User: The target is an S24 family peptidase from Deinococcus.

Target sequence: MPIPLGFRRHGMFVVQADGDSMTLPDGSGITHGSLVLVHGRDVLTERGHCYAFRLDDGTLVLKRLNLYQGRPALHSDNPAYGPLLLDAGIRNLGRVYAYNVAGRGWVSSGYRGL

Starting minibinder: SNLIVVVVDIRDYDFDKVRKKLRKSHDKLKKKFREAAREILGELANEVEFLIMLDEDYVYVFPYAPVLAKLSKEEREEIVEKLRKILIKKLNEN

Co-folded model of the target and the binder:
């Protein structure tokens, strides 16, 4: 899915979430089809915060960076998805600032620990 | 054991100032890390990515690439020391 060109000002862009990896078990969080606001210049990672990453196969994912057994890993809020260890083929595309479920309004993305 | 990690305790620092400084210096700092790694890895340093991660207590630097698995313990320790010195210098700048 191409990123809408009108939202690339100052490194900010919007993507649409595909799937439920960042959906909490109670159905809250970033759900399938949510609009997600990403700051493409904000690539300094704060532990437990959500970022957009490009995987080595070109796939774009939304994940939280945290540790897994002492190693940096991409974590999902949905516990059905296990952590993915960080490797050299994975690129940080920027910090998720907010998301918007079904156009109901923008919710700030915040810290979530393990 | 394959993991090389630099950890600097920042609990006595102002977190907002550390975050702002590292964000501003992010790309330049990674470039310095690669230059330092080149002293040990030569051209293979171009294969290395660096993750800078922080929370309120620590700054972490994770160099990662398949080539790092081939390093001796002594080479890994040398890389850690070089990166730590660069990071500490950056954190203590006015």
């Amino acid at each position: 899915m191409p990123i809408p060109l009108g939202f690339r000002r100052h490194g900010m862009f919007v993507v649409q979430a595909d799937g439920d990896s960042m959906t909490l078990p109670d159905g809250s969080g970033i759900t399938h089809g949510s609009l997600v606001l990403v700051h493409g210049r904000d690539v300094l990672t704060e532990r437990g915060h959500c970022y957009a990453f490009r995987l080595d196969d070109g796939t774009l994912v939304l994940k939280r960076l945290n540790l897994y057994q002492g190693r940096p890993a991409l974590h999902s809020d949905n516990p059905a998805y296990g952590p993915l260890l960080l490797d050299a083929g994975i690129r940080n595309l920027g910090r998720v600032y907010a998301y918007n479920v079904a156009g109901r309004g923008w919710v700030s993305s915040g810290y979530r620990g393990l | 054991s394959n993991l090389i990690v630099v950890v600097v305790d920042i609990r006595d620092y102002d977190f907002d100032k550390v975050r702002k400084k590292l964000r501003k210096s992010h790309d330049k700092l990674k470039k310095k890390f690669r230059e330092a790694a080149r002293e040990i890895l030569g051209e293979l340093a171009n294969e290395v990515e660096f993750l800078i991660m922080l929370d309120e207590d620590y700054v972490y630097v994770f160099p990662y690439a398949p080539v790092l698995a081939k390093l001796s313990k002594e080479e890994r320790e040398e890389i850690v020391e070089k990166l730590r010195k660069i990071l500490i210098k950056k954190l203590n700048e006015n």

Every structure and binding outcome here is predicted rather than measured.

What does Leu3Tyr/Phe62Tyr do in the binder?

Expert: Predicted binding is about the same, so the starting design stays. Binder position 3 rests against target Arg71 with either side chain, while Tyr62 keeps target Pro72 but loses Leu67.

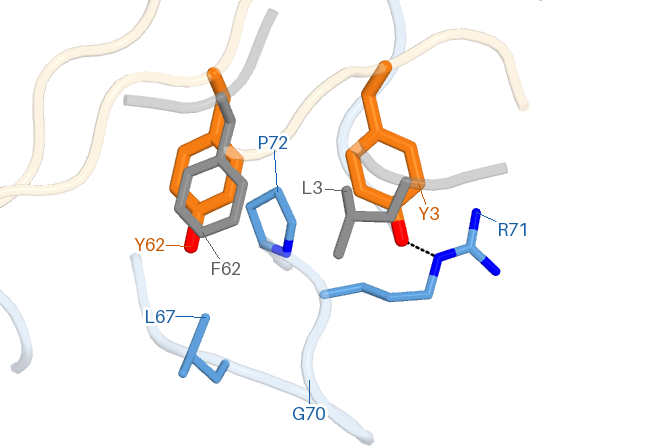
Leu3Tyr/Phe62Tyr, with old side chains gray, new ones orange, and target Leu67, Arg71 and Pro72 blue. Throughout, dashed lines are the polar contacts of just the one model drawn; the text follows the consensus of the predictions, so the two can differ.

User: What about Glu47Leu/Leu51Val/Ile52Tyr/Met53Asp?

Expert: The calculation strongly disfavors it and finds no reliable pose. In the starting binder, Ile52 pairs its backbone with target Thr45, while Leu51 and Met53 cover a hydrophobic patch around target Leu65. Burying a charged aspartate there is plausibly costly, though no substitution is isolated.

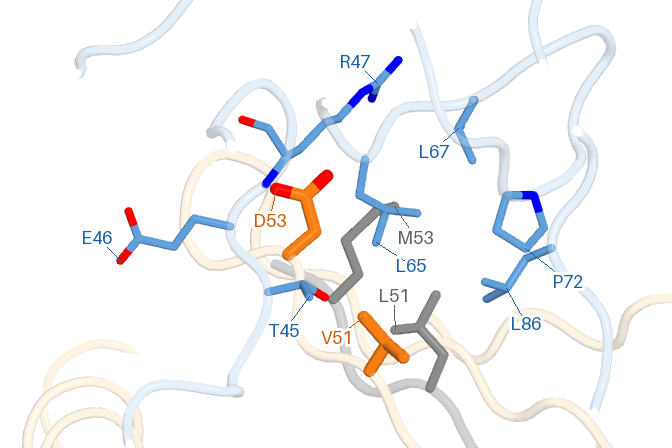
Leu51Val/Met53Asp laid onto the earlier pose, near target Thr45, Leu65 and Leu67.

User: And Glu47Lys/Glu49Asp?

Expert: It is predicted to be tolerated, but is not kept. Binder position 47 has no stable contact either way. The shorter Asp49 loses target Ala88 and a salt bridge to Arg91, suggesting that this bridge is dispensable.

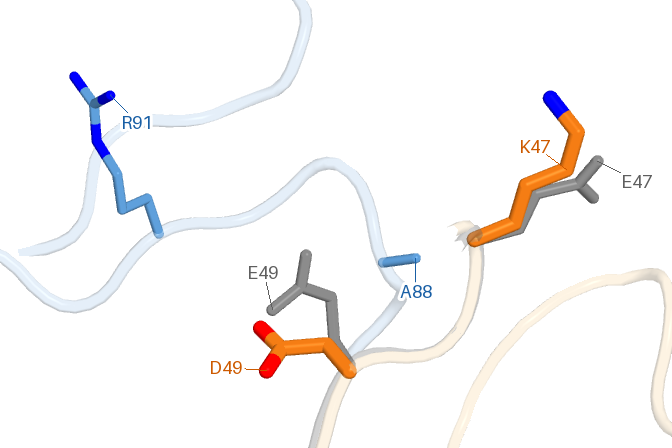
Glu47Lys/Glu49Asp beside target Ala88 and Arg91.

User: How does Arg19Met/Asp55Glu fare?

Expert: Predicted binding is much weaker. Neutral Met19 cannot keep the salt bridge to target Glu46. Glu55 still pairs with target Arg47, but the pose moves, parting binder Leu54 from target Leu44 and breaking binder Tyr60's hydrogen bond to Arg47. The longer acid may fit poorly.

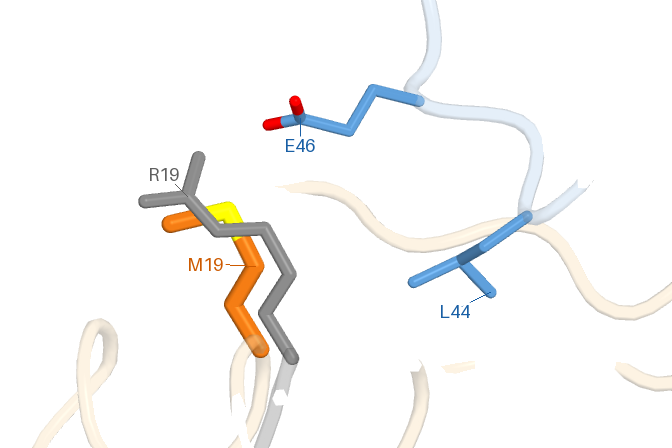
Arg19Met with target Leu44 and Glu46.

User: What happens with Tyr60Glu/Phe62Leu?

Expert: This candidate is a poorer predicted binder. Glu60 turns the hydrogen bond with target Arg47 into a salt bridge, but Leu62 misses target Leu67, and binder Leu54 leaves target Leu44. The added charge pair apparently cannot repay the lost packing.

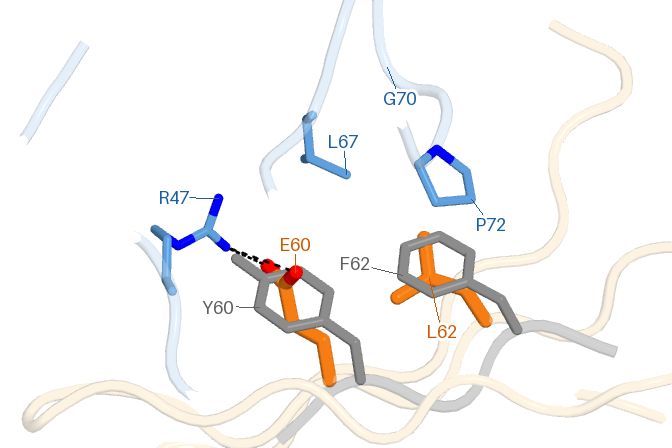
Tyr60Glu/Phe62Leu near target Arg47, Leu67 and Pro72.

User: And His26Tyr/Tyr64Phe?

Expert: The calculation neither favors nor disfavors it, so the starting design remains. Tyr26 lies against target Val43 and Leu44, as histidine does. Phe64 adds target Pro72, while binder Phe62 loses target Leu67, perhaps an even trade.

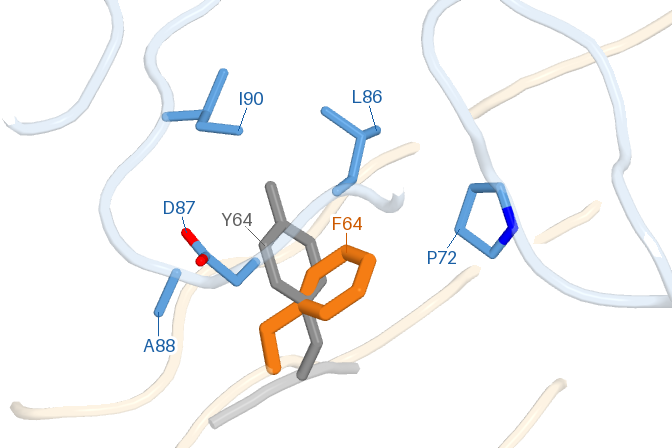
Tyr64Phe among target Pro72, Leu86, Asp87 and Ala88.

User: What does Glu49Ala/Tyr64Ile do?

Expert: Predicted binding is stronger, making this the best design so far. Ala49 gives up the salt bridge to target Arg91 but still touches Ala88. Ile64 keeps target Leu86 and Asp87 and releases Ala88. Compact nonpolar side chains may suit this patch, though the contacts alone do not explain the gain.

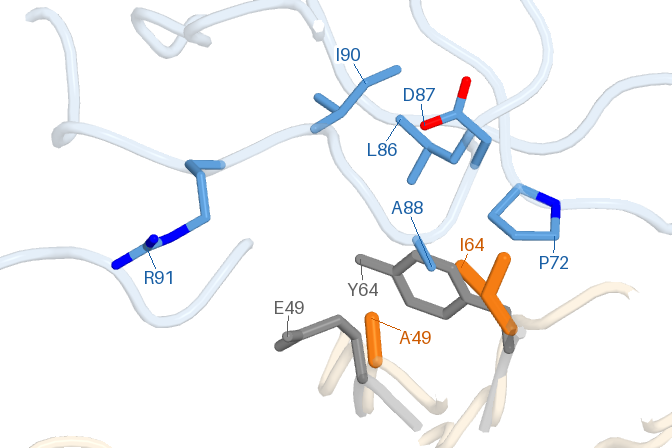
Glu49Ala/Tyr64Ile with target Leu86, Asp87, Ala88 and Arg91.

User: What if Val5Lys/Lys32Ile is added?

Expert: It is favored by the calculation, and both substitutions carry forward. Lys5 just grazes target Gly70, where valine has no stable contact, and binder position 32 has none before or after. So faint a contact leaves the cause unclear.

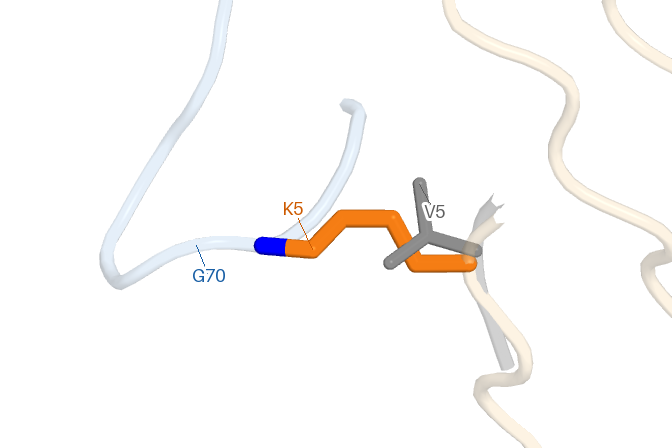
Val5Lys beside target Gly70.

User: How about Leu3Glu/Glu47Arg/Asp55Asn/Ile64Val?

Expert: It is predicted to be damaging. Binder positions 3, 47 and 64 keep their contacts, but neutral Asn55 loses the salt bridge to target Arg47. That is a plausible cause, although four substitutions arrive together.

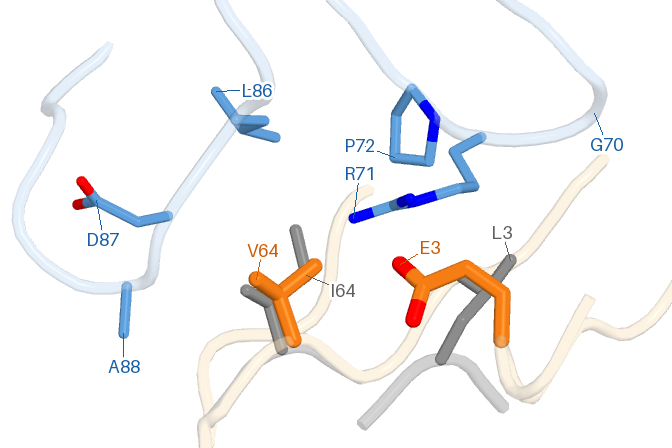
Leu3Glu/Ile64Val near target Arg71, Leu86 and Asp87.

User: And Leu3Met/Arg19Gln?

Expert: Predicted binding hardly changes, and the pair is not kept. Met3 reaches target Pro72 as well as Arg71, while Gln19 replaces the salt bridge to target Glu46 with a hydrogen bond. A charge at binder position 19 seems optional.

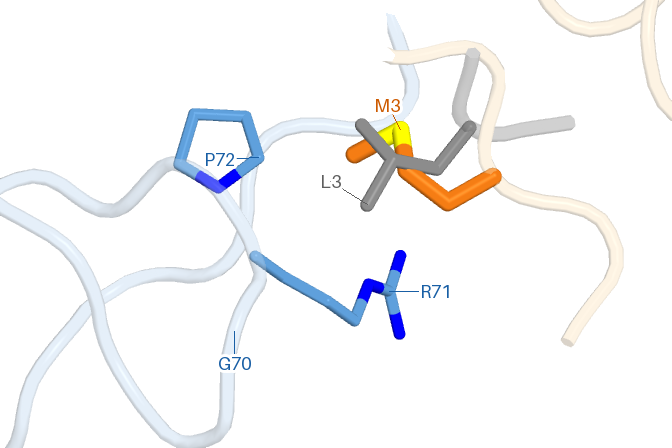
Leu3Met with target Gly70, Arg71 and Pro72.

User: What comes of Leu54Tyr/Tyr60Thr?

Expert: The calculation disfavors it. Tyr54 keeps its backbone pairing and adds a hydrogen bond to target Glu46, though binder Arg19 stops packing there. The short Thr60 loses the hydrogen bond to target Arg47. Either crowding at 54 or lost reach at 60 could be responsible.

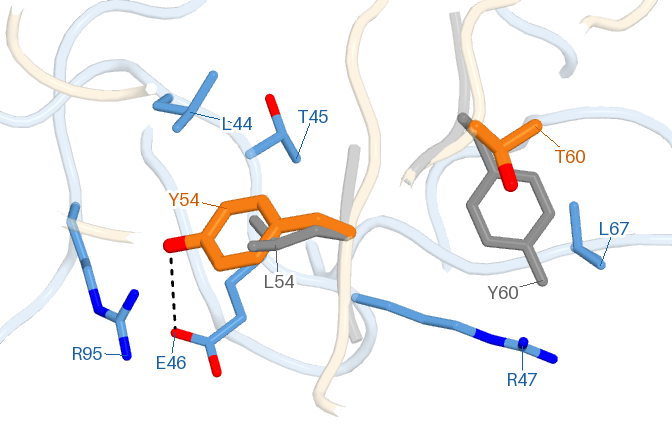
Leu54Tyr/Tyr60Thr near target Leu44, Glu46 and Arg47.

User: How does Ile52Tyr/Asp55Trp compare?

Expert: It is a far poorer predicted binder than the best design so far. Tyr52 lies on target Leu44 and pairs with the Thr45 backbone. Trp55 touches target Arg47 and Leu67 but cannot form the salt bridge. The missing charge, the added bulk or both may be at fault.

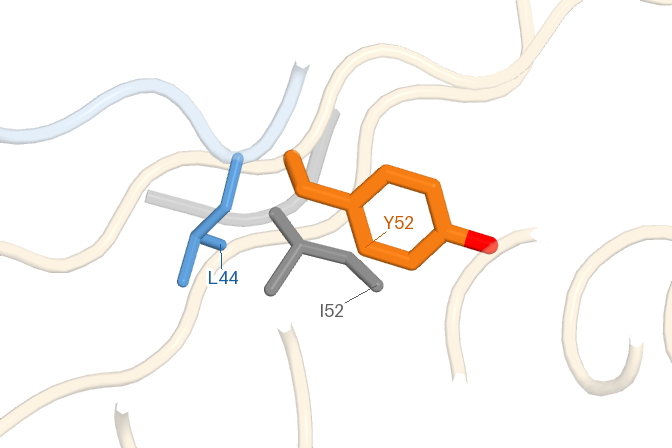
Ile52Tyr beside target Leu44.

User: What about Leu22Phe/Tyr60Asp?

Expert: It is predicted to be severely damaging, and no dependable pose emerges. In the best design so far, Leu22 sits against target Leu44 and Tyr60 hydrogen-bonds to target Arg47. Phenylalanine might crowd the first site, and aspartate might fall short of the second.

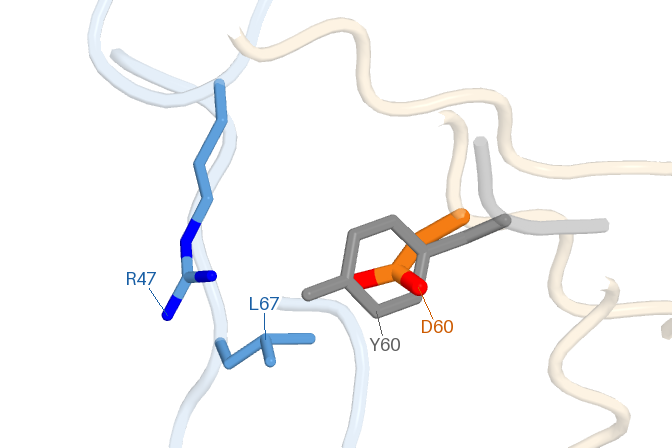
Tyr60Asp laid onto the earlier pose, with target Arg47 and Leu67.

User: And Ser1Asp/Leu54Ser?

Expert: Predicted binding is weaker. Asp1 gains a salt bridge to target Arg71. Ser54 keeps its backbone hydrogen bonds to target Thr45 and Arg47 but loses leucine's packing against Leu44 and Glu46, suggesting that strand pairing needs side-chain support.

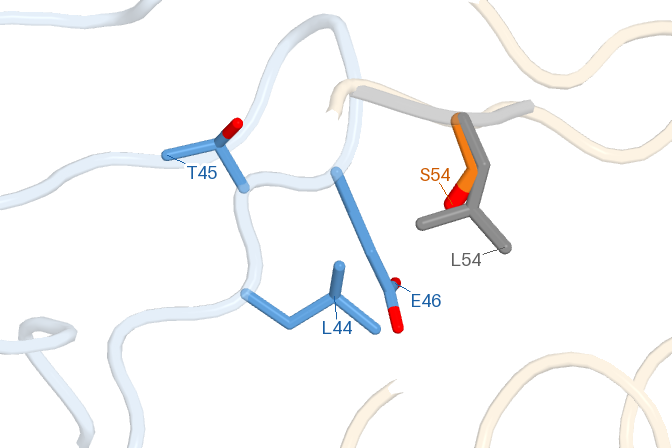
Leu54Ser with target Leu44, Thr45 and Glu46.

User: What does Phe62Tyr/Ile64Gly do?

Expert: This candidate is disfavored by the calculation. Tyr62 loses target Leu67, and Gly64 gives up target Leu86 and Asp87, only brushing Ala88. Since Tyr62 is tolerated in the first candidate, glycine is the likelier cause: it has no side chain to pack and tends to destabilize strands.

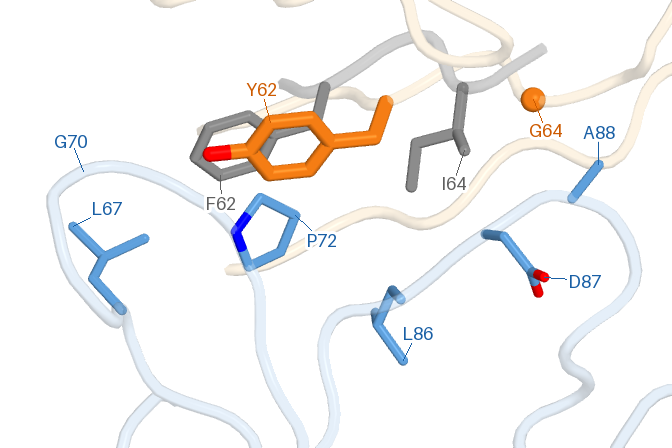
Phe62Tyr/Ile64Gly near target Leu67, Pro72, Leu86 and Asp87.

User: How about Ser1Asp/Lys17Glu/Ala49Leu/Pro63Ala?

Expert: It is a better predicted binder and becomes the best design so far. Asp1 forms a salt bridge with target Arg71, and Leu49 offers target Ala88 a larger nonpolar side chain. Binder positions 17 and 63 have no stable target contact, though removing proline may regularize the third strand. Binder Lys5 and Ile52 gain hydrogen bonds to the backbones of target Gly70 and Thr45, respectively, while binder Leu51 loses target Pro72 and Leu86. No single substitution can take the credit.

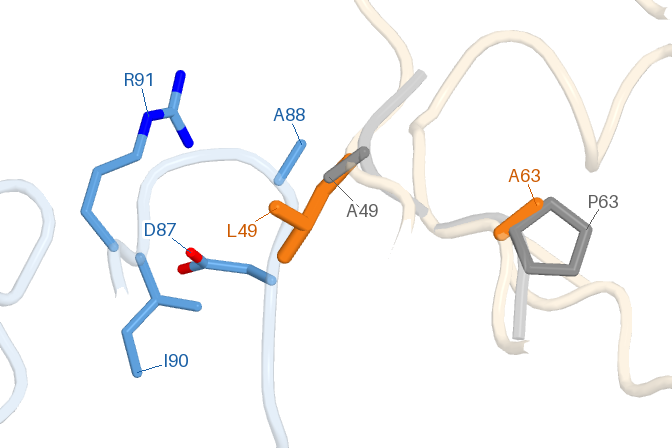
Ala49Leu/Pro63Ala with target Ala88, Ile90 and Arg91.

User: And Arg19Ala/Phe62Tyr?

Expert: The pair is predicted to be tolerated but is not adopted. Ala19 loses the salt bridge to target Glu46, and Tyr62 again loses target Leu67. This hints that the large drop with Arg19Met/Asp55Glu owes more to Glu55.

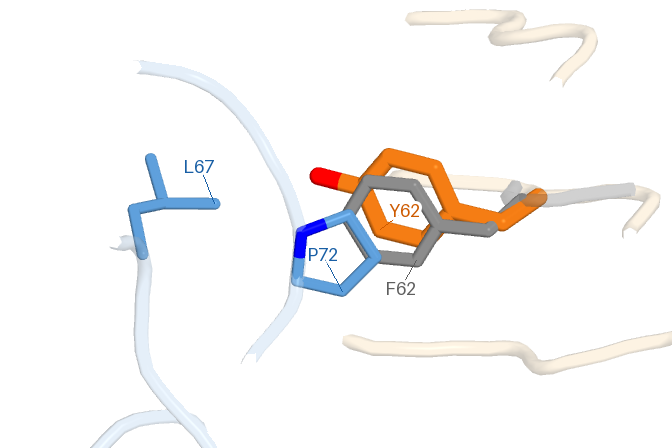
Phe62Tyr beside target Leu67 and Pro72.

User: What happens with Arg19Leu/Leu49Thr/Leu54Ala/Ile64Tyr?

Expert: Predicted binding is weaker. Tyr64 adds a hydrogen bond to the backbone of target Ile90, but Leu19 loses the salt bridge to target Glu46, Thr49 leaves target Ala88, and Ala54 no longer packs against target Leu44 and Glu46. That echoes Leu54Ser, though the blame may be shared.

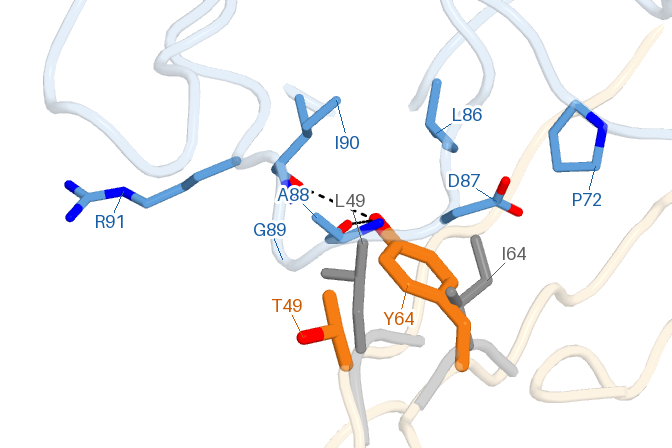
Leu49Thr/Ile64Tyr near target Leu86, Ala88 and Ile90.

User: How does Lys31Arg/Pro66Lys fare?

Expert: Predicted binding is essentially unchanged, and neither substitution is kept. Neither binder position makes a lasting target contact, before or after.

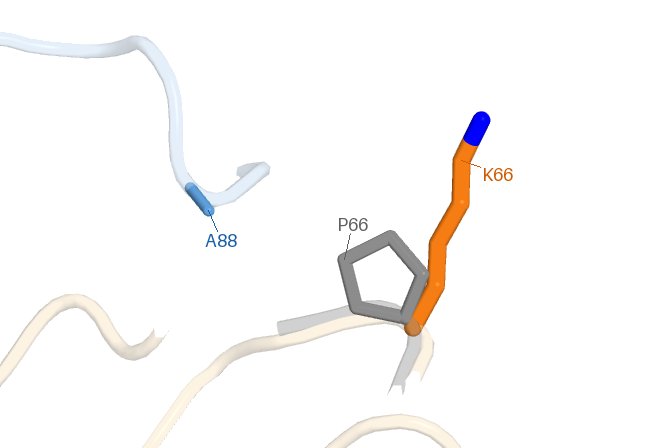
Pro66Lys with target Ala88.

User: Which design is best overall?

Expert: It is the one carrying Ser1Asp/Val5Lys/Lys17Glu/Lys32Ile/Glu49Leu/Pro63Ala/Tyr64Ile. Its predicted binding is far stronger than the starting design's, and its interface is modelled with confidence.

Final sequence: DNLIKVVVDIRDYDFDEVRKKLRKSHDKLKKIFREAAREILGELANEVLFLIMLDEDYVYVFAIAPVLAKLSKEEREEIVEKLRKILIKKLNEN

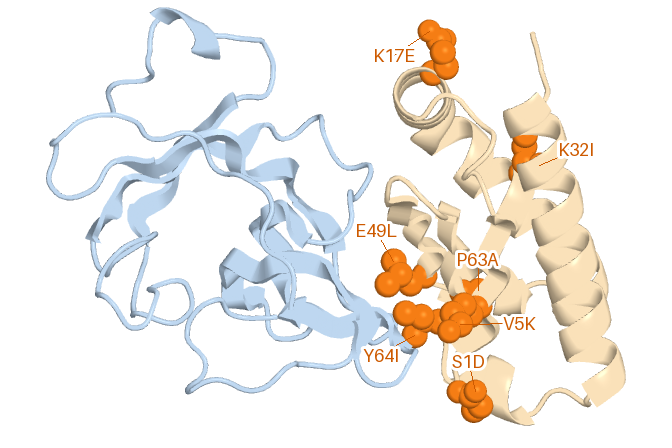
The final complex, with the target pale blue, the binder pale orange, and side chains that differ from the start as orange spheres.

User: What does this target want from a binder?

Expert: The predictions favor a binder strand whose Ile52 and Leu54 pair with the backbone of target Thr45 and Arg47, flanked by nonpolar packing. Binder Leu22, His26, Ile52 and Leu54 surround target Leu44, while binder Leu51, Met53 and Phe62 cover target Leu65, Leu67 and Pro72. Target Arg47 is best served by a short acid at binder position 55 and tyrosine at 60. Every candidate altering either is disfavored, though always alongside other substitutions.

At the edges, the favored designs place aliphatic side chains at binder positions 49 and 64, against target Leu86 to Ala88, and the best also has Asp1 by target Arg71 and Lys5 by target Gly70. Binder positions 3 and 19 appear permissive.

The predictions argue against shrinking binder Leu54, putting glycine at 64 or a charge at 53, and placing aromatic bulk at 22, 52 or 54. They also suggest that a new salt bridge or hydrogen bond is a poor trade for packing against target Leu44.